The target was TrmO from Desulfarculus, a tRNA (N6-threonylcarbamoyladenosine(37)-N6)-methyltransferase, or possibly one domain of it. Its binding site was formed from strands and loops, with hydrophobic side chains lying among several arginines. The binder was a helical miniprotein of 82 residues. All structures and effects on binding described here were computed, and none was tested experimentally.

Target sequence: MEPIGVIHSGLSDTSQAPRQGREAGLLAQIEIFPPWRPGLEGLAPGRWLWVIYHFHLAGPPKLKVHPRRDPSRPLTGVFNTRSPRRPNPLALCLVRLEEVQDGLLTVRGLEAVEGTPVIDIKPYIPRLDQPGEDEA

Starting binder: GVTAEDVEEMREIMREFIEDAGLEEVAAEFAEQAKNIGTLRELRAFARELADSQESERVRLIILEARAYAFHEYGDEFPDDN

The predicted pose of the binder on its target:
Amino acid sequence: MEPIGVIHSGLSDTSQAPRQGREAGLLAQIEIFPPWRPGLEGLAPGRWLWVIYHFHLAGPPKLKVHPRRDPSRPLTGVFNTRSPRRPNPLALCLVRLEEVQDGLLTVRGLEAVEGTPVIDIKPYIPRLDQPGEDEA
Amino acid sequence: GVTAEDVEEMREIMREFIEDAGLEEVAAEFAEQAKNIGTLRELRAFARELADSQESERVRLIILEARAYAFHEYGDEFPDDN
């Protein structure tokens, strides 16, 4: 699985942005590598995007874990957790697209270190991506 | 809002990431120095300070990755009320 791009962080001071996810003031840029830039056709500012990127500095896999390292919690399989101790520690992050120019996406709500590999980008589709909100 | 238990949980998530990346001594230092931090904003800032104090770029990046992971995967469970 090859990255399609890389994250450039540091557009905002994260020490002053305590909010998380798409509502944080965190700005970052995603550089899409030249072979894949035609795939950006039709993206426009104001869209919500899923970004799939790699926690490439995470430790080795551990297929069964105690949630939150609490031994009083039942041991469970890693795929039933959000632990990064997985064979492919991918993040799934919802971001607001602020700007697209020359293969560079400026996004809000992305928290990752400089140089983080981007695996894929998909549009957010509320009808498909929000299961069961009406069940409450 | 964000409770003391929420901050403690986030601290442990970050400590665990650092330890699992092979940095047992750094994880212990993180836990000891962060044990009395009472807000997520302070915790985020402390992780950056600890990372920037490291001589190794690899260690620095692992601490920053721990912060990025924790706030990405768990941050939406703790609404910002600072």

The starting design, initially the running best, met the target mainly through helices 1 and 4. The first variant combined E16Q and H72F. Binder E16, in helix 1, had formed a salt bridge with target R69, while H72, in helix 4, lay against target F55, A91 and C93 and hydrogen-bonded to the L92 backbone. Together, the substitutions were predicted to impair binding severely. No reliable complex emerged. Phenylalanine cannot make histidine's side-chain hydrogen bond and glutamine lacks glutamate's charge, so either might have contributed.

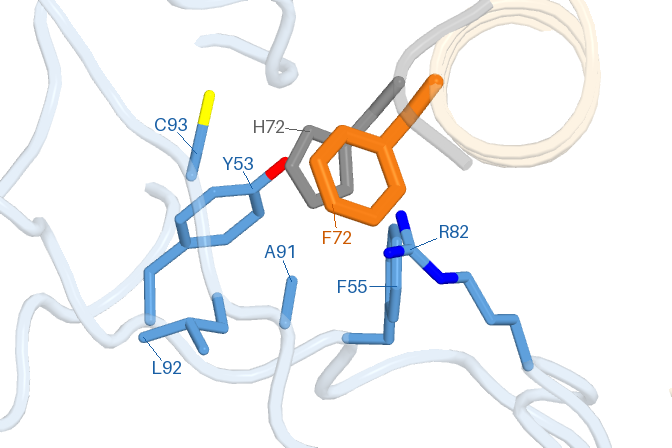
H72F near target F55, A91, L92 and C93, with the old side chain gray, the new one orange and target residues blue. In every panel, a dashed line is a polar contact in that particular model; the text follows the consensus of the predictions, so the two can differ.

Another variant carried R44A, F71P and D80S. Binder R44, in helix 3, had paired with target E111, which F71 in helix 4 only grazed; loop residue D80 had no consistent partner. This variant was predicted to bind far less tightly than the running best, and could not be placed with confidence. Losing the salt bridge and putting proline into a helix were both plausible causes.

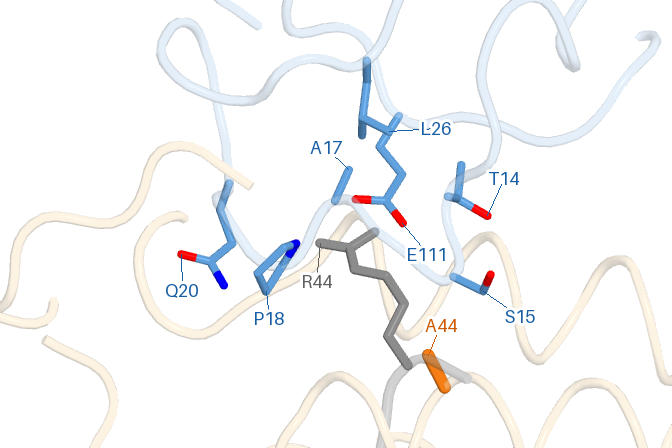
R44A near target T14, S15 and E111, with the variant laid onto the earlier design's pose.

A21H replaced a helix 1 alanine that lightly touched target L57 and G59. Its predicted affinity came out far behind the running best. With no dependable model of the complex, I could only infer that the ring needed more room than the position offered.

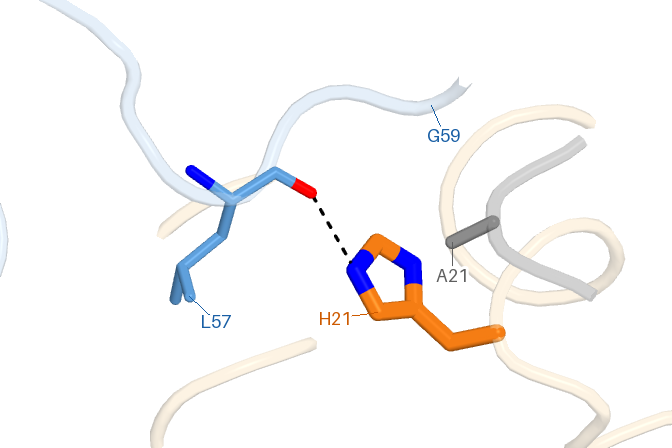
A21H beside target L57 and G59.

R44F and Y69L were tried together. Binder R44 had supplied the salt bridge to target E111, and Y69, in helix 4, rested against target F55 and P84 and hydrogen-bonded to the R82 backbone. Next to the running best, the variant was expected to bind much worse. Its position on the target was unresolved. Neither replacement could keep the original polar interaction, but their effects could not be separated.

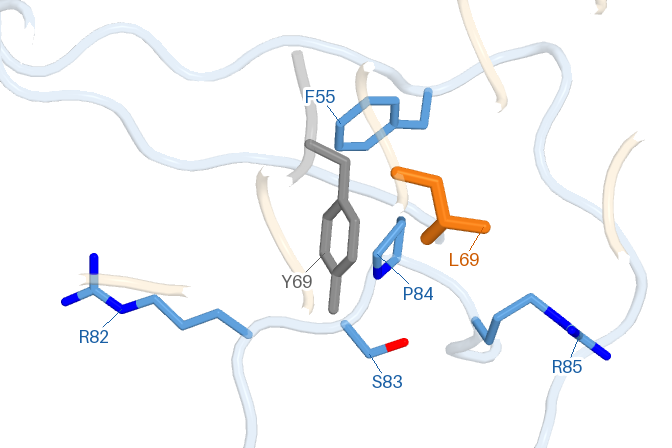
Y69L among target F55, R82, S83 and P84.

I62V and D76L changed a helix 4 residue that brushed target L57 and a loop residue with no lasting target contact. In the model, the pair strongly impaired binding. V62 still brushed L57 and L76 found no partner, but the binder shifted. It gained contacts with target R68 and R69 while losing the salt bridge from R44 to target E111 and the packing of H72 against target F55. The local contacts did not explain the shift.

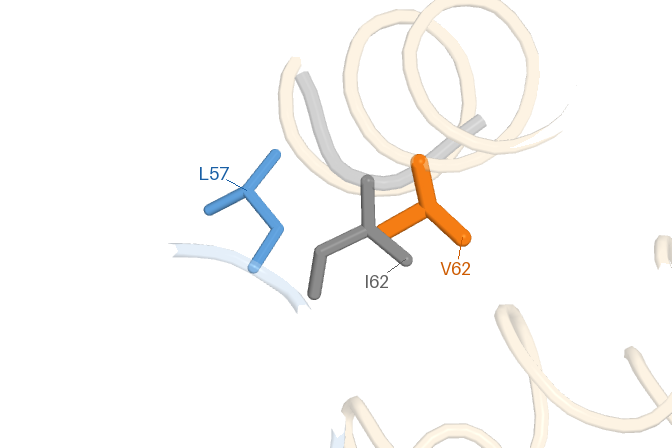
I62V beside target L57.

E73Q altered a helix 4 glutamate that held target R82 through packing, a salt bridge and a backbone hydrogen bond. The variant was predicted to bind less tightly than the running best. Q73 kept only the packing, and binder R67 switched from target E111 to D13. Since glutamine has nearly the same shape, the negative charge was probably what suited this position.

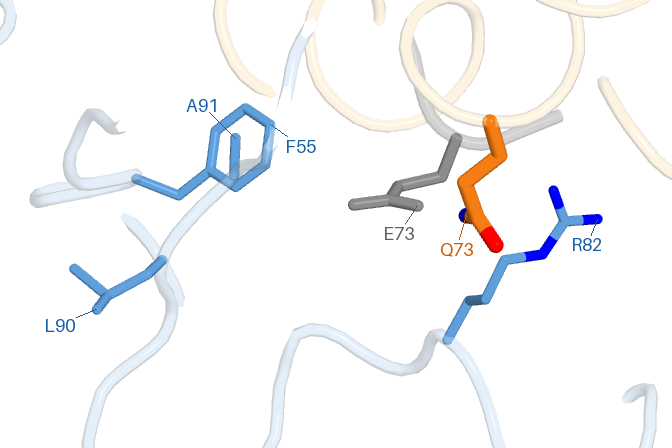
E73Q near target F55 and R82.

A21I returned to the alanine at the edge of target L57 and G59. Computed affinity fell far behind the running best, with no credible placement of the binder. Two chemically different, larger residues had now fared alike, suggesting that size was the problem.

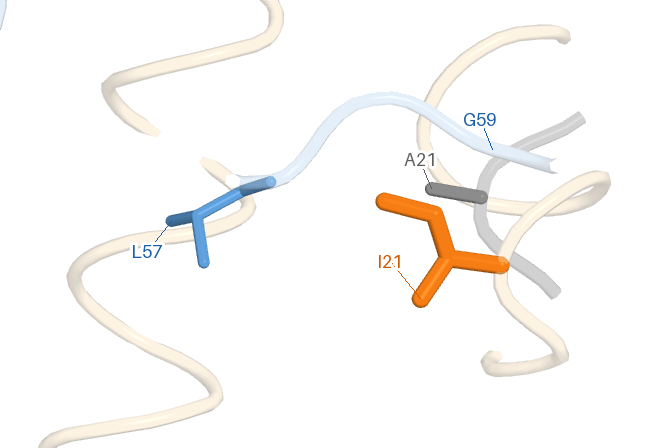
A21I beside target L57 and G59.

The next variant paired E65Y with D80E. Binder E65, in helix 4, nestled against target F55, L57 and V113 and hydrogen-bonded to the backbone of H56 and L57; D80 had no regular contact. Compared with the running best, predicted binding was much worse. No trustworthy complex was obtained. I suspected that tyrosine was too bulky to reproduce those backbone bonds, although D80E was not tested alone.

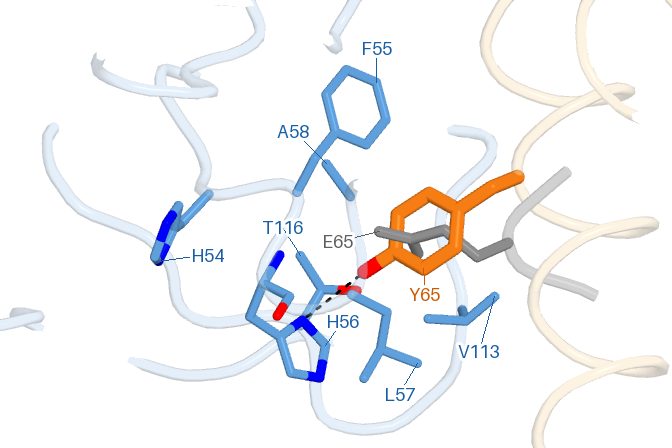
E65Y among target F55, H56, L57 and V113.

E16Q was then made by itself, at the glutamate that lay against target R69 and paired with its charge. The substitution was predicted to impair binding. Q16 kept the packing but exchanged the salt bridge for a hydrogen bond, and binder R67 lost its link to target E111. Glutamine was apparently an imperfect substitute here. The loss was smaller than when H72F accompanied it, implicating that phenylalanine in the earlier result.

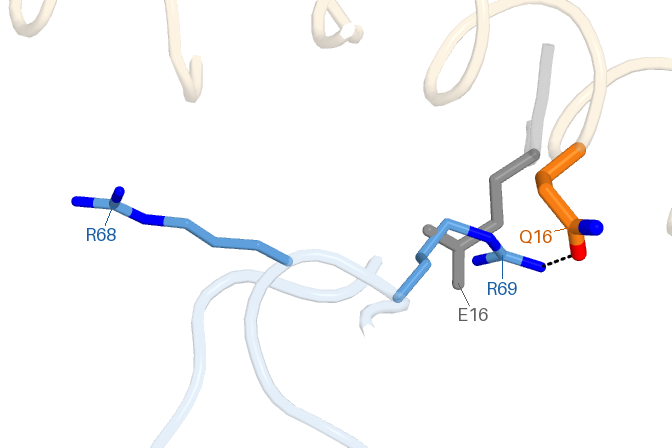
E16Q near target R68 and R69.

E65Q changed the glutamate that sat among target F55, L57 and V113 and bonded to the H56 and L57 backbone. This variant was predicted to bind more tightly and became the running best. Q65 preserved those contacts and added a hydrogen bond to target H56. A neutral amide can both donate and accept hydrogen bonds, and may be easier to accommodate among hydrophobic neighbors than a carboxylate.

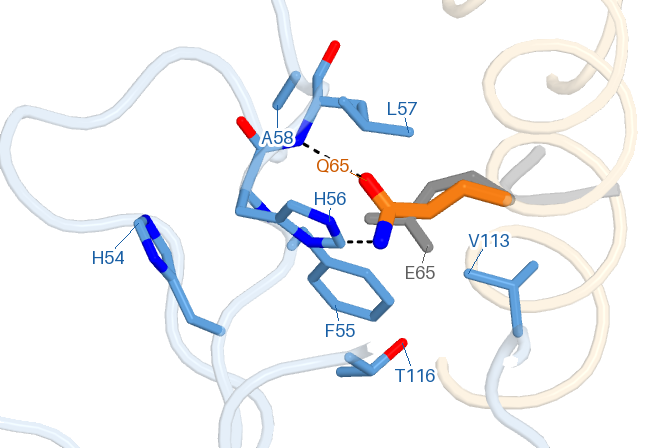
E65Q among target F55, H56, L57 and V113.

L43F was combined with the reversal Q65E. Binder L43, in helix 3, had no stable target contact, whereas Q65 made the packing and hydrogen bonds just described. Predicted affinity came out about even with the running best, which was retained. F43 found no partner, and E65 kept all the glutamine's contacts, including the bond to target H56. The binder shifted, gaining a salt bridge from E8 to target R68 and losing that from E16 to target R69. Compensation was possible, but the result cautioned against treating the amide as essential.

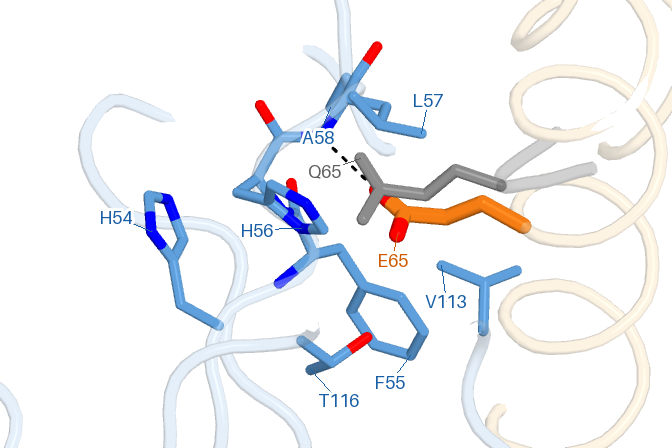
Q65E among target F55, H56, L57 and V113.

E16L and L61A replaced the glutamate paired with target R69 and a helix 4 leucine that skimmed target L57, V113 and E114. The variant was expected to bind about as well as the running best and was not kept. L16 lay against both R68 and R69, while A61 still skimmed L57 and V113. Packing along the arginines' aliphatic stems may have offset the lost salt bridge in a way glutamine had not, though L61A complicated the comparison.

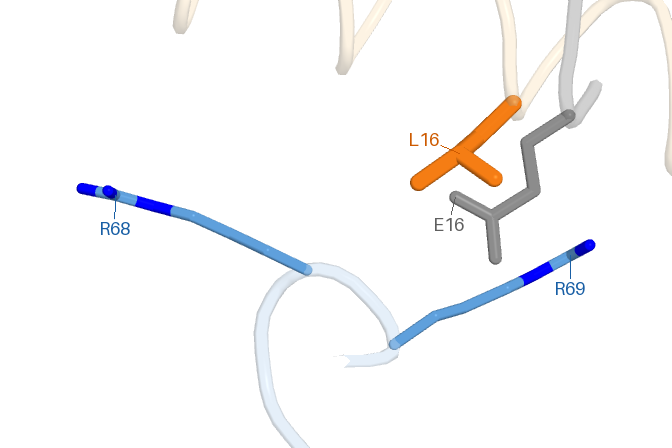
E16L near target R68 and R69.

F17L changed a helix 1 phenylalanine seated against target L57, A58 and P84. On its own, it was predicted to impair binding greatly, and the binder had no well-defined placement. Leucine is also hydrophobic, so the ring's size and flat shape probably mattered for spanning this patch.

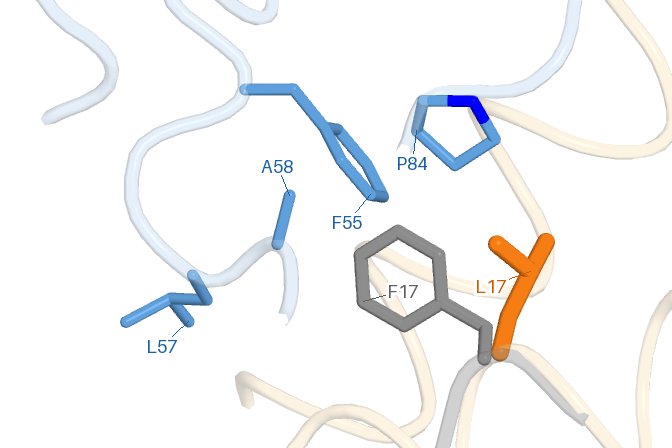
F17L among target F55, L57, A58 and P84.

R67I replaced a helix 4 arginine that, in the running best, made only glancing contact with target E111. The variant was predicted to bind less tightly. I67 touched E111 just as lightly, so the contacts offered little explanation. Longer-range attraction to the glutamate may have been lost, or the β-branched residue may have suited the helix less well.

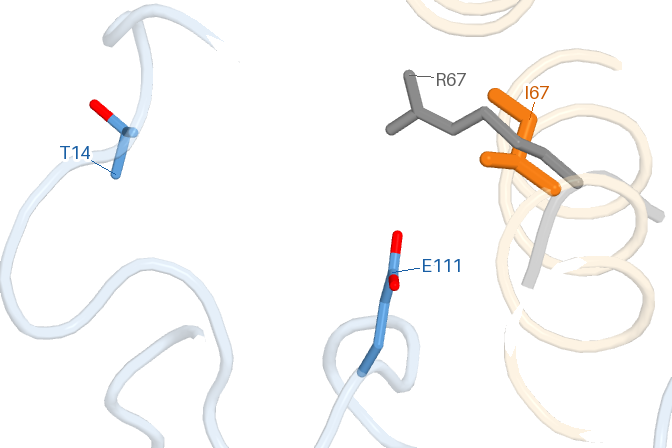
R67I near target T14 and E111.

Y74F and D76Q came together. Binder Y74, in helix 4, had grazed target R82 and S83, and loop residue D76 had no settled partner. Predicted affinity came out ahead, and this variant became the running best. F74 grazed only R82, Q76 brushed target R22, and binder R48 gained a salt bridge with target D13. That bridge may have helped, but these contacts did not show which substitution was responsible.

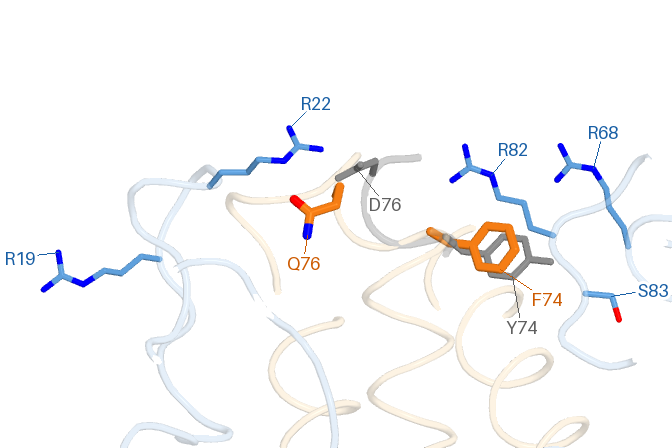
Y74F and D76Q near target R22, R82 and S83.

E9Y and R41E changed a helix 1 glutamate paired with target R68 and a helix 3 arginine on the fringe of target A17 and P18. Next to the running best, the variant was predicted to bind about equally well, and it was set aside. Y9 lay against R68, while E41 made no persistent contact. Aromatic packing against arginine may have stood in for the salt bridge.

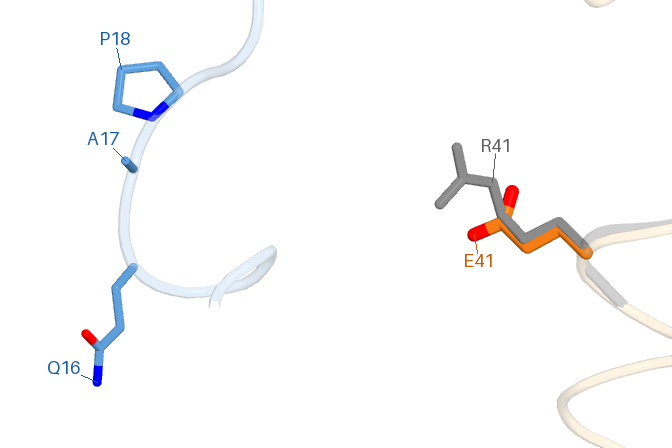
R41E near target Q16, A17 and P18.

Another variant combined R15F, D20G and H72N. In helix 1, binder R15 had no steady partner and D20 formed a salt bridge with target R85; H72 touched target C93 and bonded to the L92 backbone. These substitutions were predicted to improve binding, giving a new running best. F15 settled against target R69, G20 lightly contacted G59, P60 and R85, and N72 hydrogen-bonded to target Y53 and the E111 backbone. The binder shifted, bringing its I13 against target P84 and moving its E16 from target R69 to S83. Smaller residues at 20 and 72 may have allowed this reseating, but no single substitution could be credited.

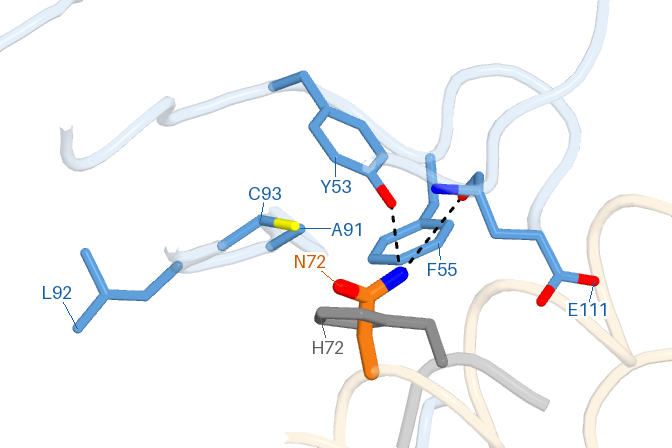
H72N among target Y53, F55, L92, C93 and E111.

That variant was the overall best, carrying R15F, D20G, E65Q, H72N, Y74F and D76Q. Its interface was modeled confidently, and its predicted binding was far better than the starting design's.

Final binder: GVTAEDVEEMREIMFEFIEGAGLEEVAAEFAEQAKNIGTLRELRAFARELADSQESERVRLIILQARAYAFNEFGQEFPDDN

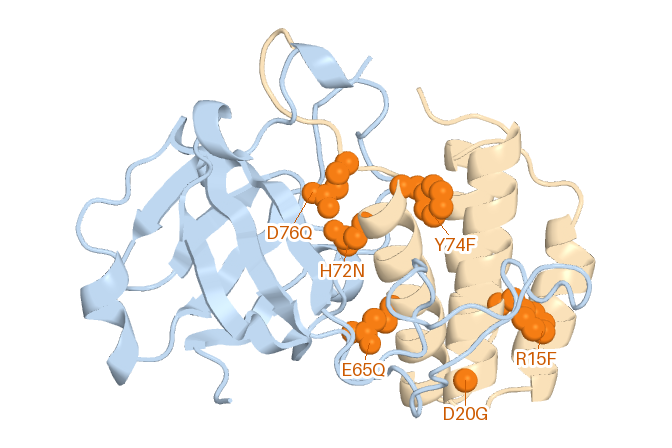
The final complex, with the target pale blue, the binder pale orange and side chains differing from the start as orange spheres.

The predictions favored a binder that covered target F55, L57 and P84 with aromatic rings and hydrogen-bonded to the nearby backbone. Binder F17 had the clearest support, while Y69 provided both packing and backbone bonds. Position 65 suited glutamine, with glutamate a workable alternative. Position 72 accommodated polar residues, with asparagine in the best combination. In the final model, binder Q76 also bonded to the backbone of target L92 and L94, and F78 and P79 lay against a patch including target W48, W50 and Y124, though these last two positions were never varied.

Around that core, the models favored complementary charges: binder E73 for target R82, R44 and R67 for target E111, and helix 1 glutamates for target R68 and R69. Those last two arginines also accepted hydrophobic packing, as with binder F15. The predictions argued against enlarging A21, reducing F17 to leucine, neutralizing E73, or introducing Q16 or I67. Tyrosine at 65, phenylalanine at 72, proline at 71 and replacements of R44 or Y69 also warranted caution, although each had been tried only alongside other substitutions.